# Swaps in an antibody Fv against a large polyvalent protein-associated domain-containing protein

The target was a large polyvalent protein-associated domain-containing protein from Bacillaceae.

Target sequence: MKFDILKADEKFRYQLLSRMKQDCYYYLGNGGRNPENLWASNEEKQLKTMKELWKSFPPTDTPEWLTWEDIVSLESRMIGNSSQQTTLDLNS

Starting Fv, numbered sequentially along each chain: VH: QVQLVESGGGVVQPGRSLRLSCAASGFTFSYYFMHWVRQAPGKGLEWVAVIYPDGDIKSYIESVKGRFTISRDNSKNTLYLQMNSLRVEDTAVYYCALHYYSGSQNIFNWGQGTLVTVSS VL: DVVMTQSPLSLAVTLGQPASISCRSTQSLVTFQGYISLNWFQQRPGQSPRRLIYKASNRDSGVPDRFSGSESGTDFTLKISRVEAEDVGLYYCMQDLQYPWTFGQGTKVEIK

In silico complex, binder last:
Amino acid sequence: MKFDILKADEKFRYQLLSRMKQDCYYYLGNGGRNPENLWASNEEKQLKTMKELWKSFPPTDTPEWLTWEDIVSLESRMIGNSSQQTTLDLNS
Amino acid sequence: QVQLVESGGGVVQPGRSLRLSCAASGFTFSYYFMHWVRQAPGKGLEWVAVIYPDGDIKSYIESVKGRFTISRDNSKNTLYLQMNSLRVEDTAVYYCALHYYSGSQNIFNWGQGTLVTVSS
Amino acid sequence: DVVMTQSPLSLAVTLGQPASISCRSTQSLVTFQGYISLNWFQQRPGQSPRRLIYKASNRDSGVPDRFSGSESGTDFTLKISRVEAEDVGLYYCMQDLQYPWTFGQGTKVEIK
Repeated sequence: MKFDILKADEKFRYQLLSRMKQDCYYYLGNGGRNPENLWASNEEKQLKTMKELWKSFPPTDTPEWLTWEDIVSLESRMIGNSSQQTTLDLNS
Repeated sequence: QVQLVESGGGVVQPGRSLRLSCAASGFTFSYYFMHWVRQAPGKGLEWVAVIYPDGDIKSYIESVKGRFTISRDNSKNTLYLQMNSLRVEDTAVYYCALHYYSGSQNIFNWGQGTLVTVSS
Repeated sequence: DVVMTQSPLSLAVTLGQPASISCRSTQSLVTFQGYISLNWFQQRPGQSPRRLIYKASNRDSGVPDRFSGSESGTDFTLKISRVEAEDVGLYYCMQDLQYPWTFGQGTKVEIK
């Protein structure tokens, strides 16, 4: 069954985005970069879904606890390289 | 220091096209919503369009839908407004506006504007 | 669309005296997070607009404390406690709760 989370009410979307944010910090910390700790079970899907949820709010009502800059930073730490050298990463 | 500089305005006949540009500096352009706001001579302010930080989502005032296209090039720190099928009522100073927030703040910064005159 | 209605449209004030500008919206401007999506802008002659107040009552950076904003329901007020010569210009309220964002008609402030 496919739910469109972007059509859910504001409370659900805020709570889901908050959970997904916390999943990312756990993944980067004590979760040992295990993608099964992410709501989406996949780093790329996690960040894509977080961006969609974030953009589902009006510009003046995006969550105060999560900026677009924060999401971009999480994406870089979880998927992208942490330096300008990318010899081992598949991310260009 | 945030700077927004609009260009590309001019005098054109109805039905013609113009492309406005807004060069941005002093901040990380790709993090923020960008807007166009216009002001007809001697008239009030009218919001025209917004584009989201990654350029994925856009919204317009109804009177310009299908005629105007907002876009951005984050690699060049530049916002655009493609204005097609111009009408006399589109005559205005067009402002580029930065919308950003930090914590509970919601800050707008404005450019100096560029004049578009549509006259027959 | 949310309609914003300002009054008065023109205001002549003696230097050093208070000024008050009203704005009314056709609907509540309260966001899901509980903030009020109402802004006040100043446009001095020949200049671009500058935001004075956001979220109904918060002064933007660098705005003198003689400017204040307040609300009651769908009625909003911008006050200048002591008008100075540099306060001459146009003042607009604007809602940014939902697209399209809409402005009031503007209030012209002059020194008499």

All structures, and all gains, losses and ties in binding, were computed rather than measured.

## 1. Heavy-chain S104T

Heavy-chain Ser104, in CDR-H3, had no lasting contact with the target. Swapping it for threonine left computed binding about level. Thr104 made no stable contact either, so its extra methyl group probably had nothing to rest against. The starting design was retained.

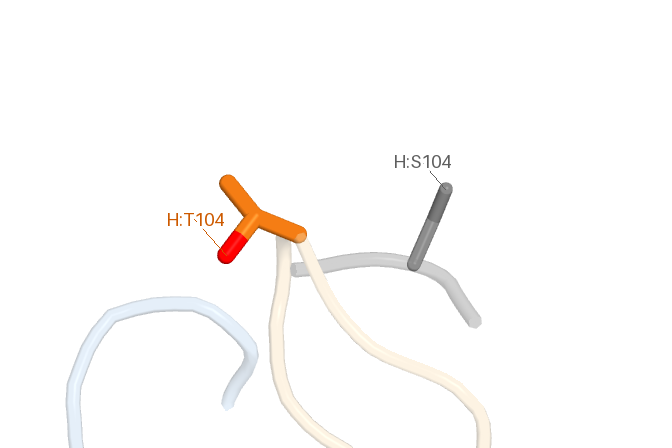
Heavy-chain S104T, with the old side chain (gray) overlaid on the pose of the new (orange) and no target residue (blue in other close-ups) near enough to draw. These views use one predicted model apiece and draw its polar contacts as dashes; the text follows the consensus of the predictions, so the two can differ.

## 2. Heavy-chain Y101Q

Glutamine replaced heavy-chain Tyr101, a CDR-H3 residue that only grazed target Pro59 and Thr62. The swap was predicted to strengthen binding and was carried forward. Gln101 lightly brushed target Pro59, Thr60 and Asp61. A slimmer polar side chain may suit this stretch better than a ring, although such faint contacts did not explain the gain.

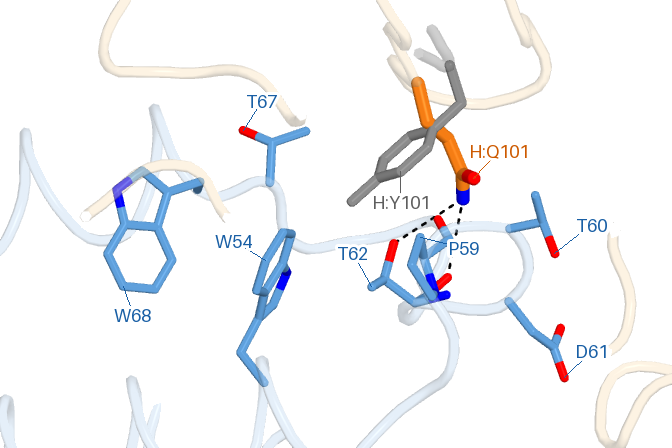
Heavy-chain Y101Q among target residues including Pro59, Thr60, Asp61 and Thr62.

## 3. Heavy-chain Y32R

In CDR-H1, heavy-chain Tyr32 rested against target Leu90 and was changed to arginine. The variant scored below the best design so far and was dropped. Arg32 formed a salt bridge with target Glu69 in place of the leucine contact. The new charge pair may not have repaid the cost of stripping water from both partners.

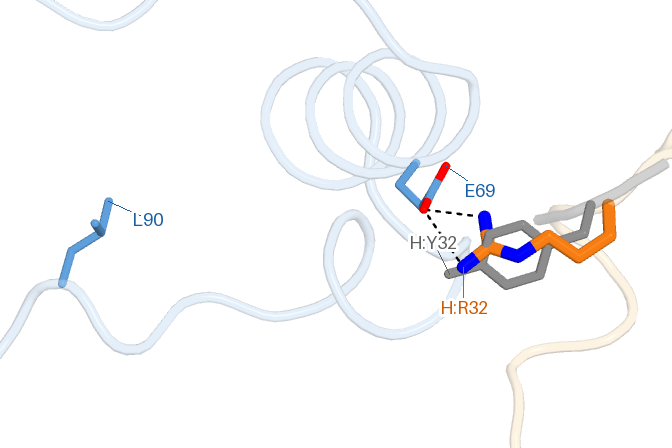
Heavy-chain Y32R with target Glu69 and Leu90.

## 4. Heavy-chain D54I

Heavy-chain Asp54, in CDR-H2, formed a salt bridge with target Lys55 and lay against target Trp68. With isoleucine there, computed binding went down sharply, and aspartate was kept. The variant could not be placed reliably on the target, leaving its contacts unknown. Removing a negative charge beside the lysine was a plausible cause.

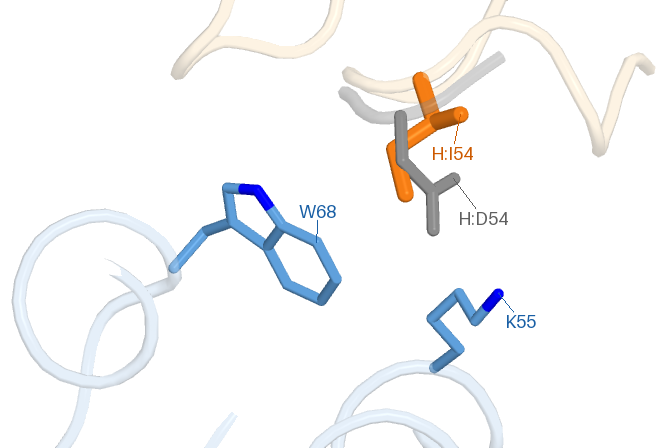
Heavy-chain D54I with target Lys55 and Trp68.

## 5. Heavy-chain F27Y

This step added a hydroxyl to heavy-chain Phe27, a CDR-H1 residue touching target Leu90. Predicted binding hardly moved, and the swap was not adopted. Tyr27 had no persistent target contact, suggesting that this interaction with the leucine contributed little.

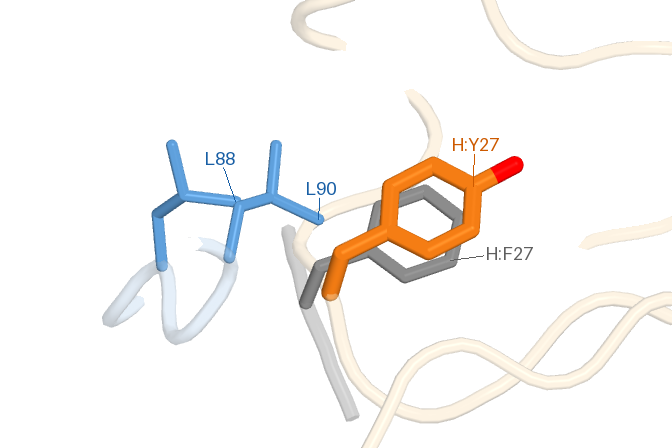
Heavy-chain F27Y with target Leu88 and Leu90.

## 6. Heavy-chain I57V and light-chain T31N

Heavy-chain Ile57 in CDR-H2, which leaned on target Lys55, became valine. Light-chain Thr31 in CDR-L1, which touched and hydrogen-bonded to target Asp61, became asparagine. Computed binding went up, and both swaps were carried forward.

Val57 kept the lysine contact and Asn31 the hydrogen bond. Heavy-chain Tyr52 gained a hydrogen bond to the backbone of target Phe57, and light-chain Lys55 a salt bridge with target Glu64, while light-chain Phe32 and Gln33 lost hydrogen bonds to target Asp61. The interface may have settled into a better fit, but neither swap could be credited alone.

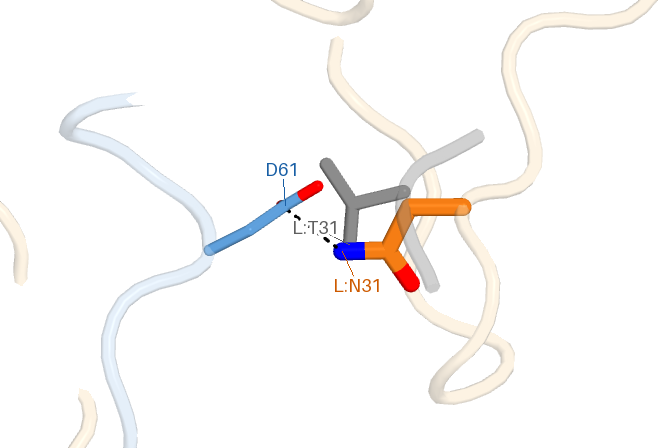
Light-chain T31N with target Asp61.

## 7. Heavy-chain Y52D

Aspartate replaced heavy-chain Tyr52, which lay against target Lys55 and Pro59 from CDR-H2 and hydrogen-bonded to the backbone of target Phe57. This was predicted to weaken binding greatly, so tyrosine stayed. Asp52 still touched the lysine and formed a salt bridge with it, but lost the other interactions. With heavy-chain Asp54 and Asp56 already nearby, another acid was probably a poor trade for the ring and its hydrogen bond.

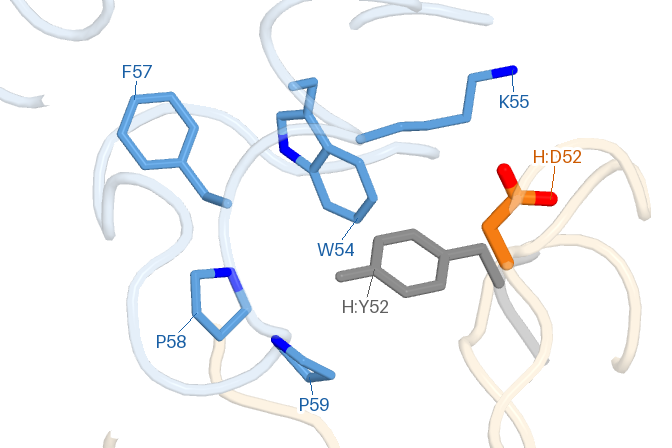
Heavy-chain Y52D near target Lys55, Phe57 and Pro59.

## 8. Heavy-chain F33Y

Heavy-chain Phe33, in CDR-H1, sat against target Trp54 and Pro59. Its tyrosine variant scored below the best design so far and was set aside. Tyr33 kept both contacts, but the light chain's interactions shifted: despite some gains, its Phe32 lost target Phe57 and Asp61, and its Lys55 lost the bridge to target Glu64. The hydroxyl may have fitted poorly in this nonpolar spot and nudged the whole Fv.

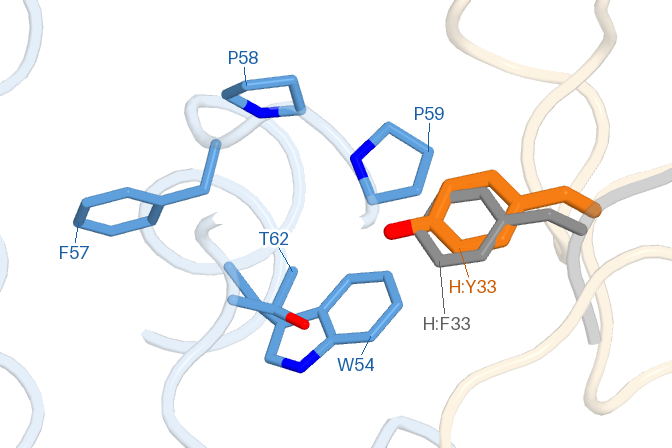
Heavy-chain F33Y near target Trp54, Pro59 and Thr62.

## 9. Heavy-chain S104R

Heavy-chain Ser104, still without a regular target partner, was changed to arginine. Computed binding was essentially unchanged, and serine remained. Arg104 reached target Glu64 and formed a salt bridge, while light-chain Tyr35 and Lys55 lost their contacts with that glutamate. The arginine appeared simply to take over from existing partners.

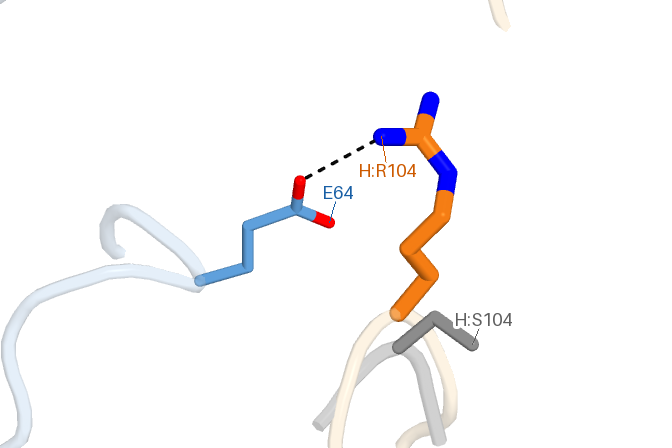
Heavy-chain S104R with target Glu64.

## 10. Heavy-chain V57M and light-chain N31I

Methionine replaced heavy-chain Val57, which touched target Lys55, and isoleucine replaced light-chain Asn31, which hydrogen-bonded to target Asp61. The pair scored far below the best design so far and was discarded. Met57 still met the lysine, and Ile31 lay against the aspartate without a hydrogen bond. Light-chain Phe32 and Lys55 also lost contacts. Covering a carboxylate with a nonpolar group was a likely penalty, though the two swaps were not tested separately.

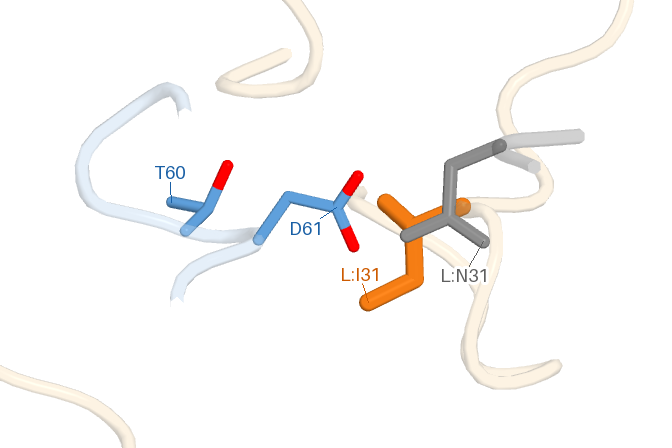
Light-chain N31I with target Thr60 and Asp61.

## 11. Heavy-chain P53G and light-chain F32L

Heavy-chain Pro53 in CDR-H2, nestled against target Trp54 and Trp68, became glycine. Light-chain Phe32 in CDR-L1, which contacted target Glu10, Tyr14, Phe57 and Asp61, became leucine. Computed binding fell steeply, and neither swap was kept. No dependable model of the complex emerged. Glycine may have loosened its loop and uncovered the tryptophans, leucine may have filled the aromatic site poorly, or both.

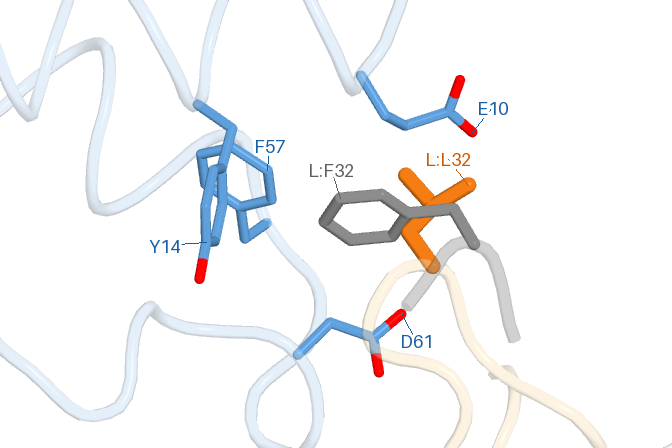
Light-chain F32L, overlaid on the earlier design's pose, with target Glu10, Tyr14, Phe57 and Asp61.

## 12. Heavy-chain G103P

Heavy-chain Gly103, in CDR-H3, only skimmed target Glu64. A proline there scored about level with the best design so far and was not adopted. Pro103 pressed against the glutamate, but light-chain Tyr35 lost its own contact with it, so the changes may have cancelled.

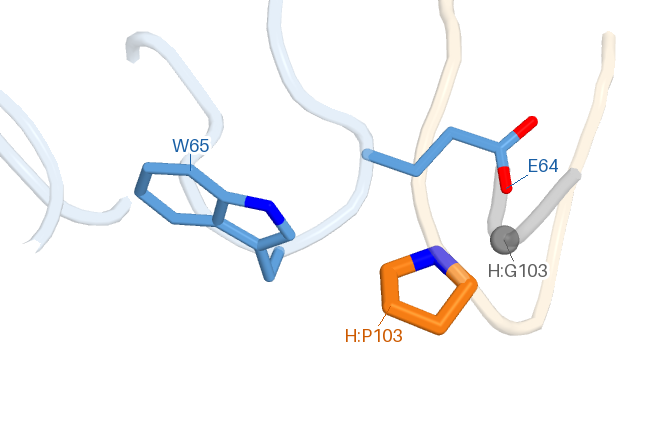
Heavy-chain G103P with target Glu64 and Trp65.

## 13. Heavy-chain N106T

Threonine replaced heavy-chain Asn106, a CDR-H3 residue with no consistent target contact. The swap was predicted to make little difference to binding, and asparagine stayed. Thr106 likewise found no partner, which probably explained the tie, although a few light-chain contacts were lost.

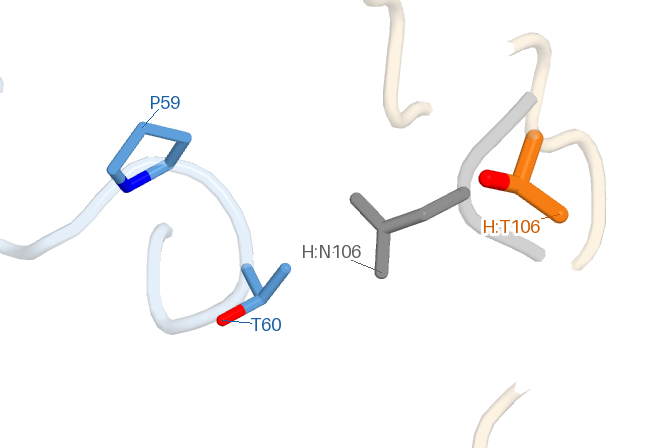
Heavy-chain N106T with target Pro59 and Thr60.

## 14. Light-chain Q33I

Light-chain Gln33, in CDR-L1, lay against target Tyr14 and hydrogen-bonded to the backbone of target Asp61. With isoleucine in its place, computed binding held steady, and glutamine was retained. Ile33 kept the tyrosine contact without the hydrogen bond, suggesting that the bond was dispensable or was offset by nonpolar packing.

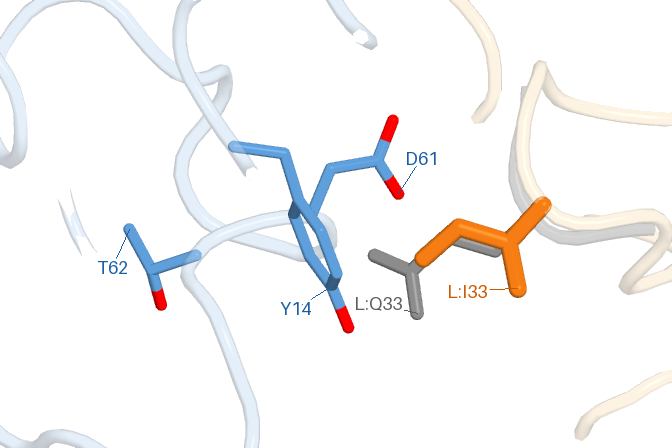
Light-chain Q33I with target Tyr14, Asp61 and Thr62.

## 15. Heavy-chain Y32F and Y52K

Heavy-chain Tyr32, by now lacking a stable target contact, became phenylalanine. Heavy-chain Tyr52, which engaged target Lys55, Pro59 and the Phe57 backbone, became lysine. Together they were predicted to weaken binding severely and were rejected. The modelled placement was too uncertain to assign contacts. Step 7 made the loss of Tyr52 the likelier cause, perhaps worsened by a positive charge near target Lys55, but Y32F could not be excluded.

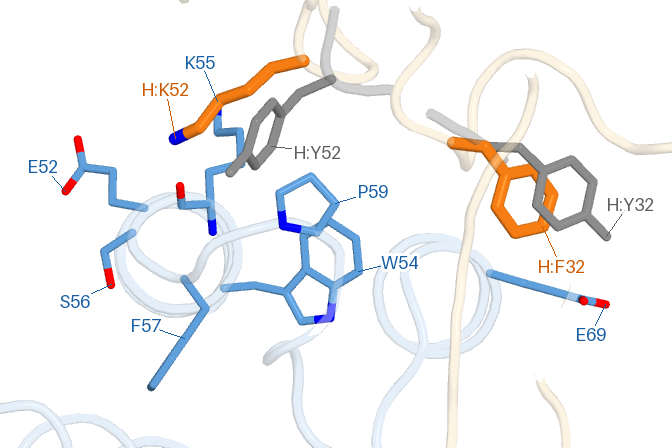
Heavy-chain Y52K and Y32F, overlaid on the earlier design's pose, near target Lys55, Phe57, Pro59 and Glu69.

## 16. Heavy-chain Q101R

Heavy-chain Gln101, which had no firm hold on the target at this stage, was swapped for arginine. The variant scored on a par with the best design so far and was not taken further. Arg101 hydrogen-bonded to the backbone of target Thr60 and Thr62, but light-chain Tyr35 and Lys55 let go of target Glu64, possibly offsetting the new bonds.

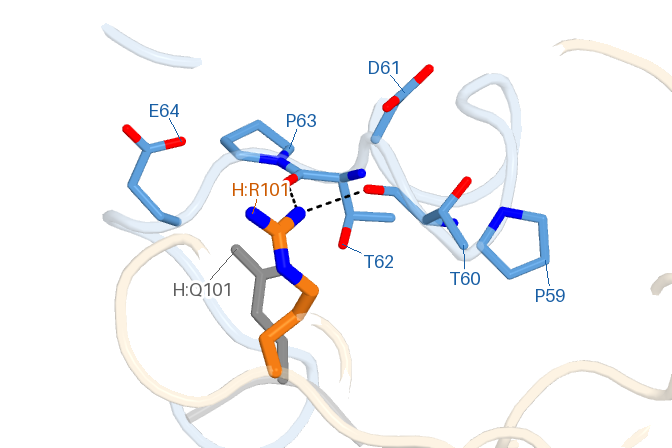
Heavy-chain Q101R beside the target stretch from Pro59 to Glu64.

## 17. Heavy-chain G103S

Serine replaced heavy-chain Gly103, still in only glancing contact with target Glu64. Computed binding went up, and the swap was carried forward. Ser103 rested against the glutamate and formed a backbone-to-backbone hydrogen bond with it. Heavy-chain Gln101 also settled against target Thr60 and bonded to its backbone. Because proline had touched the glutamate without benefit, the added hydrogen bonds were the likelier source of the gain.

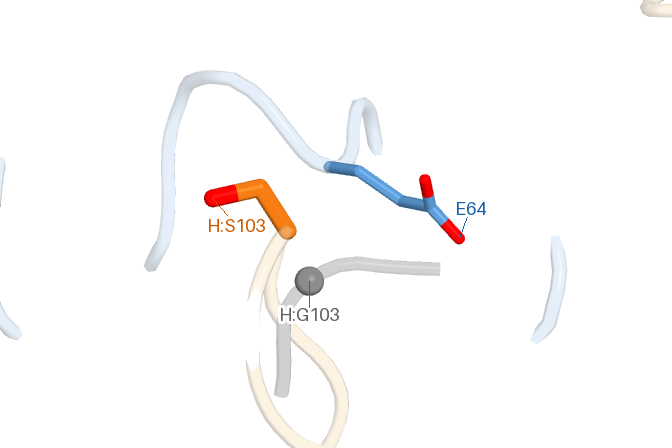
Heavy-chain G103S with target Glu64.

## 18. Heavy-chain F33W

Heavy-chain Phe33, lying against target Trp54 and Pro59, was enlarged to tryptophan. Predicted binding stayed much the same, and phenylalanine was kept. Trp33 preserved both contacts and reached target Thr62. Nearby gains and losses seemed to balance: heavy-chain Tyr100 bonded to target Glu69, for example, while heavy-chain Gln101 lost target Thr60. Tolerance of this larger ring suggested that tyrosine's drawback in step 8 was its hydroxyl rather than bulk alone.

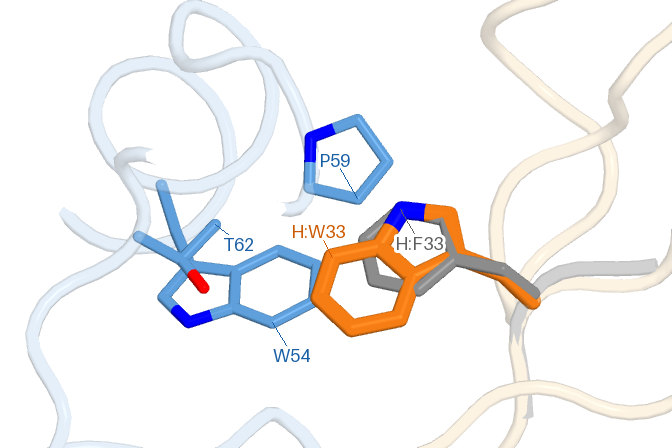
Heavy-chain F33W with target Trp54, Pro59 and Thr62.

## The final design and what the predictions favored

The best design overall came from step 17 and scored far above the start. It carried heavy-chain I57V, Y101Q and G103S, and light-chain T31N.

Final Fv: VH: QVQLVESGGGVVQPGRSLRLSCAASGFTFSYYFMHWVRQAPGKGLEWVAVIYPDGDVKSYIESVKGRFTISRDNSKNTLYLQMNSLRVEDTAVYYCALHYQSSSQNIFNWGQGTLVTVSS VL: DVVMTQSPLSLAVTLGQPASISCRSTQSLVNFQGYISLNWFQQRPGQSPRRLIYKASNRDSGVPDRFSGSESGTDFTLKISRVEAEDVGLYYCMQDLQYPWTFGQGTKVEIK

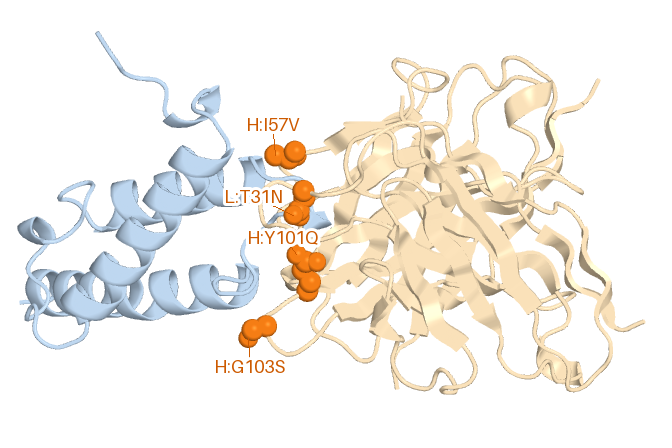
The final complex, with the target pale blue, the binder pale orange and side chains that differ from the start as orange spheres.

Around target Trp54, Lys55, Pro59 and Trp68, the predictions favored rings flanked by acids. Heavy-chain Phe33, Tyr52 and Pro53 covered the nonpolar surface, while heavy-chain Asp54 and Asp56 paired with the lysine. Single swaps gave the strongest support to tyrosine at heavy-chain position 52 and aspartate at 54, while position 33 accepted phenylalanine or tryptophan.

Along target Thr60 to Glu64, the favored residues were polar, with heavy-chain Gln101 and Ser103 hydrogen-bonding to the target backbone. Paired swaps pointed less firmly to a hydrogen-bond donor at light-chain position 31, facing target Asp61, and an aromatic ring at light-chain position 32, beside target Tyr14.

The predictions disfavored trading heavy-chain Tyr32 or Tyr52 for a charged residue, making heavy-chain Asp54 nonpolar, or adding a hydroxyl to heavy-chain Phe33. Charged swaps that made new salt bridges at the expense of existing contacts brought no computed gain.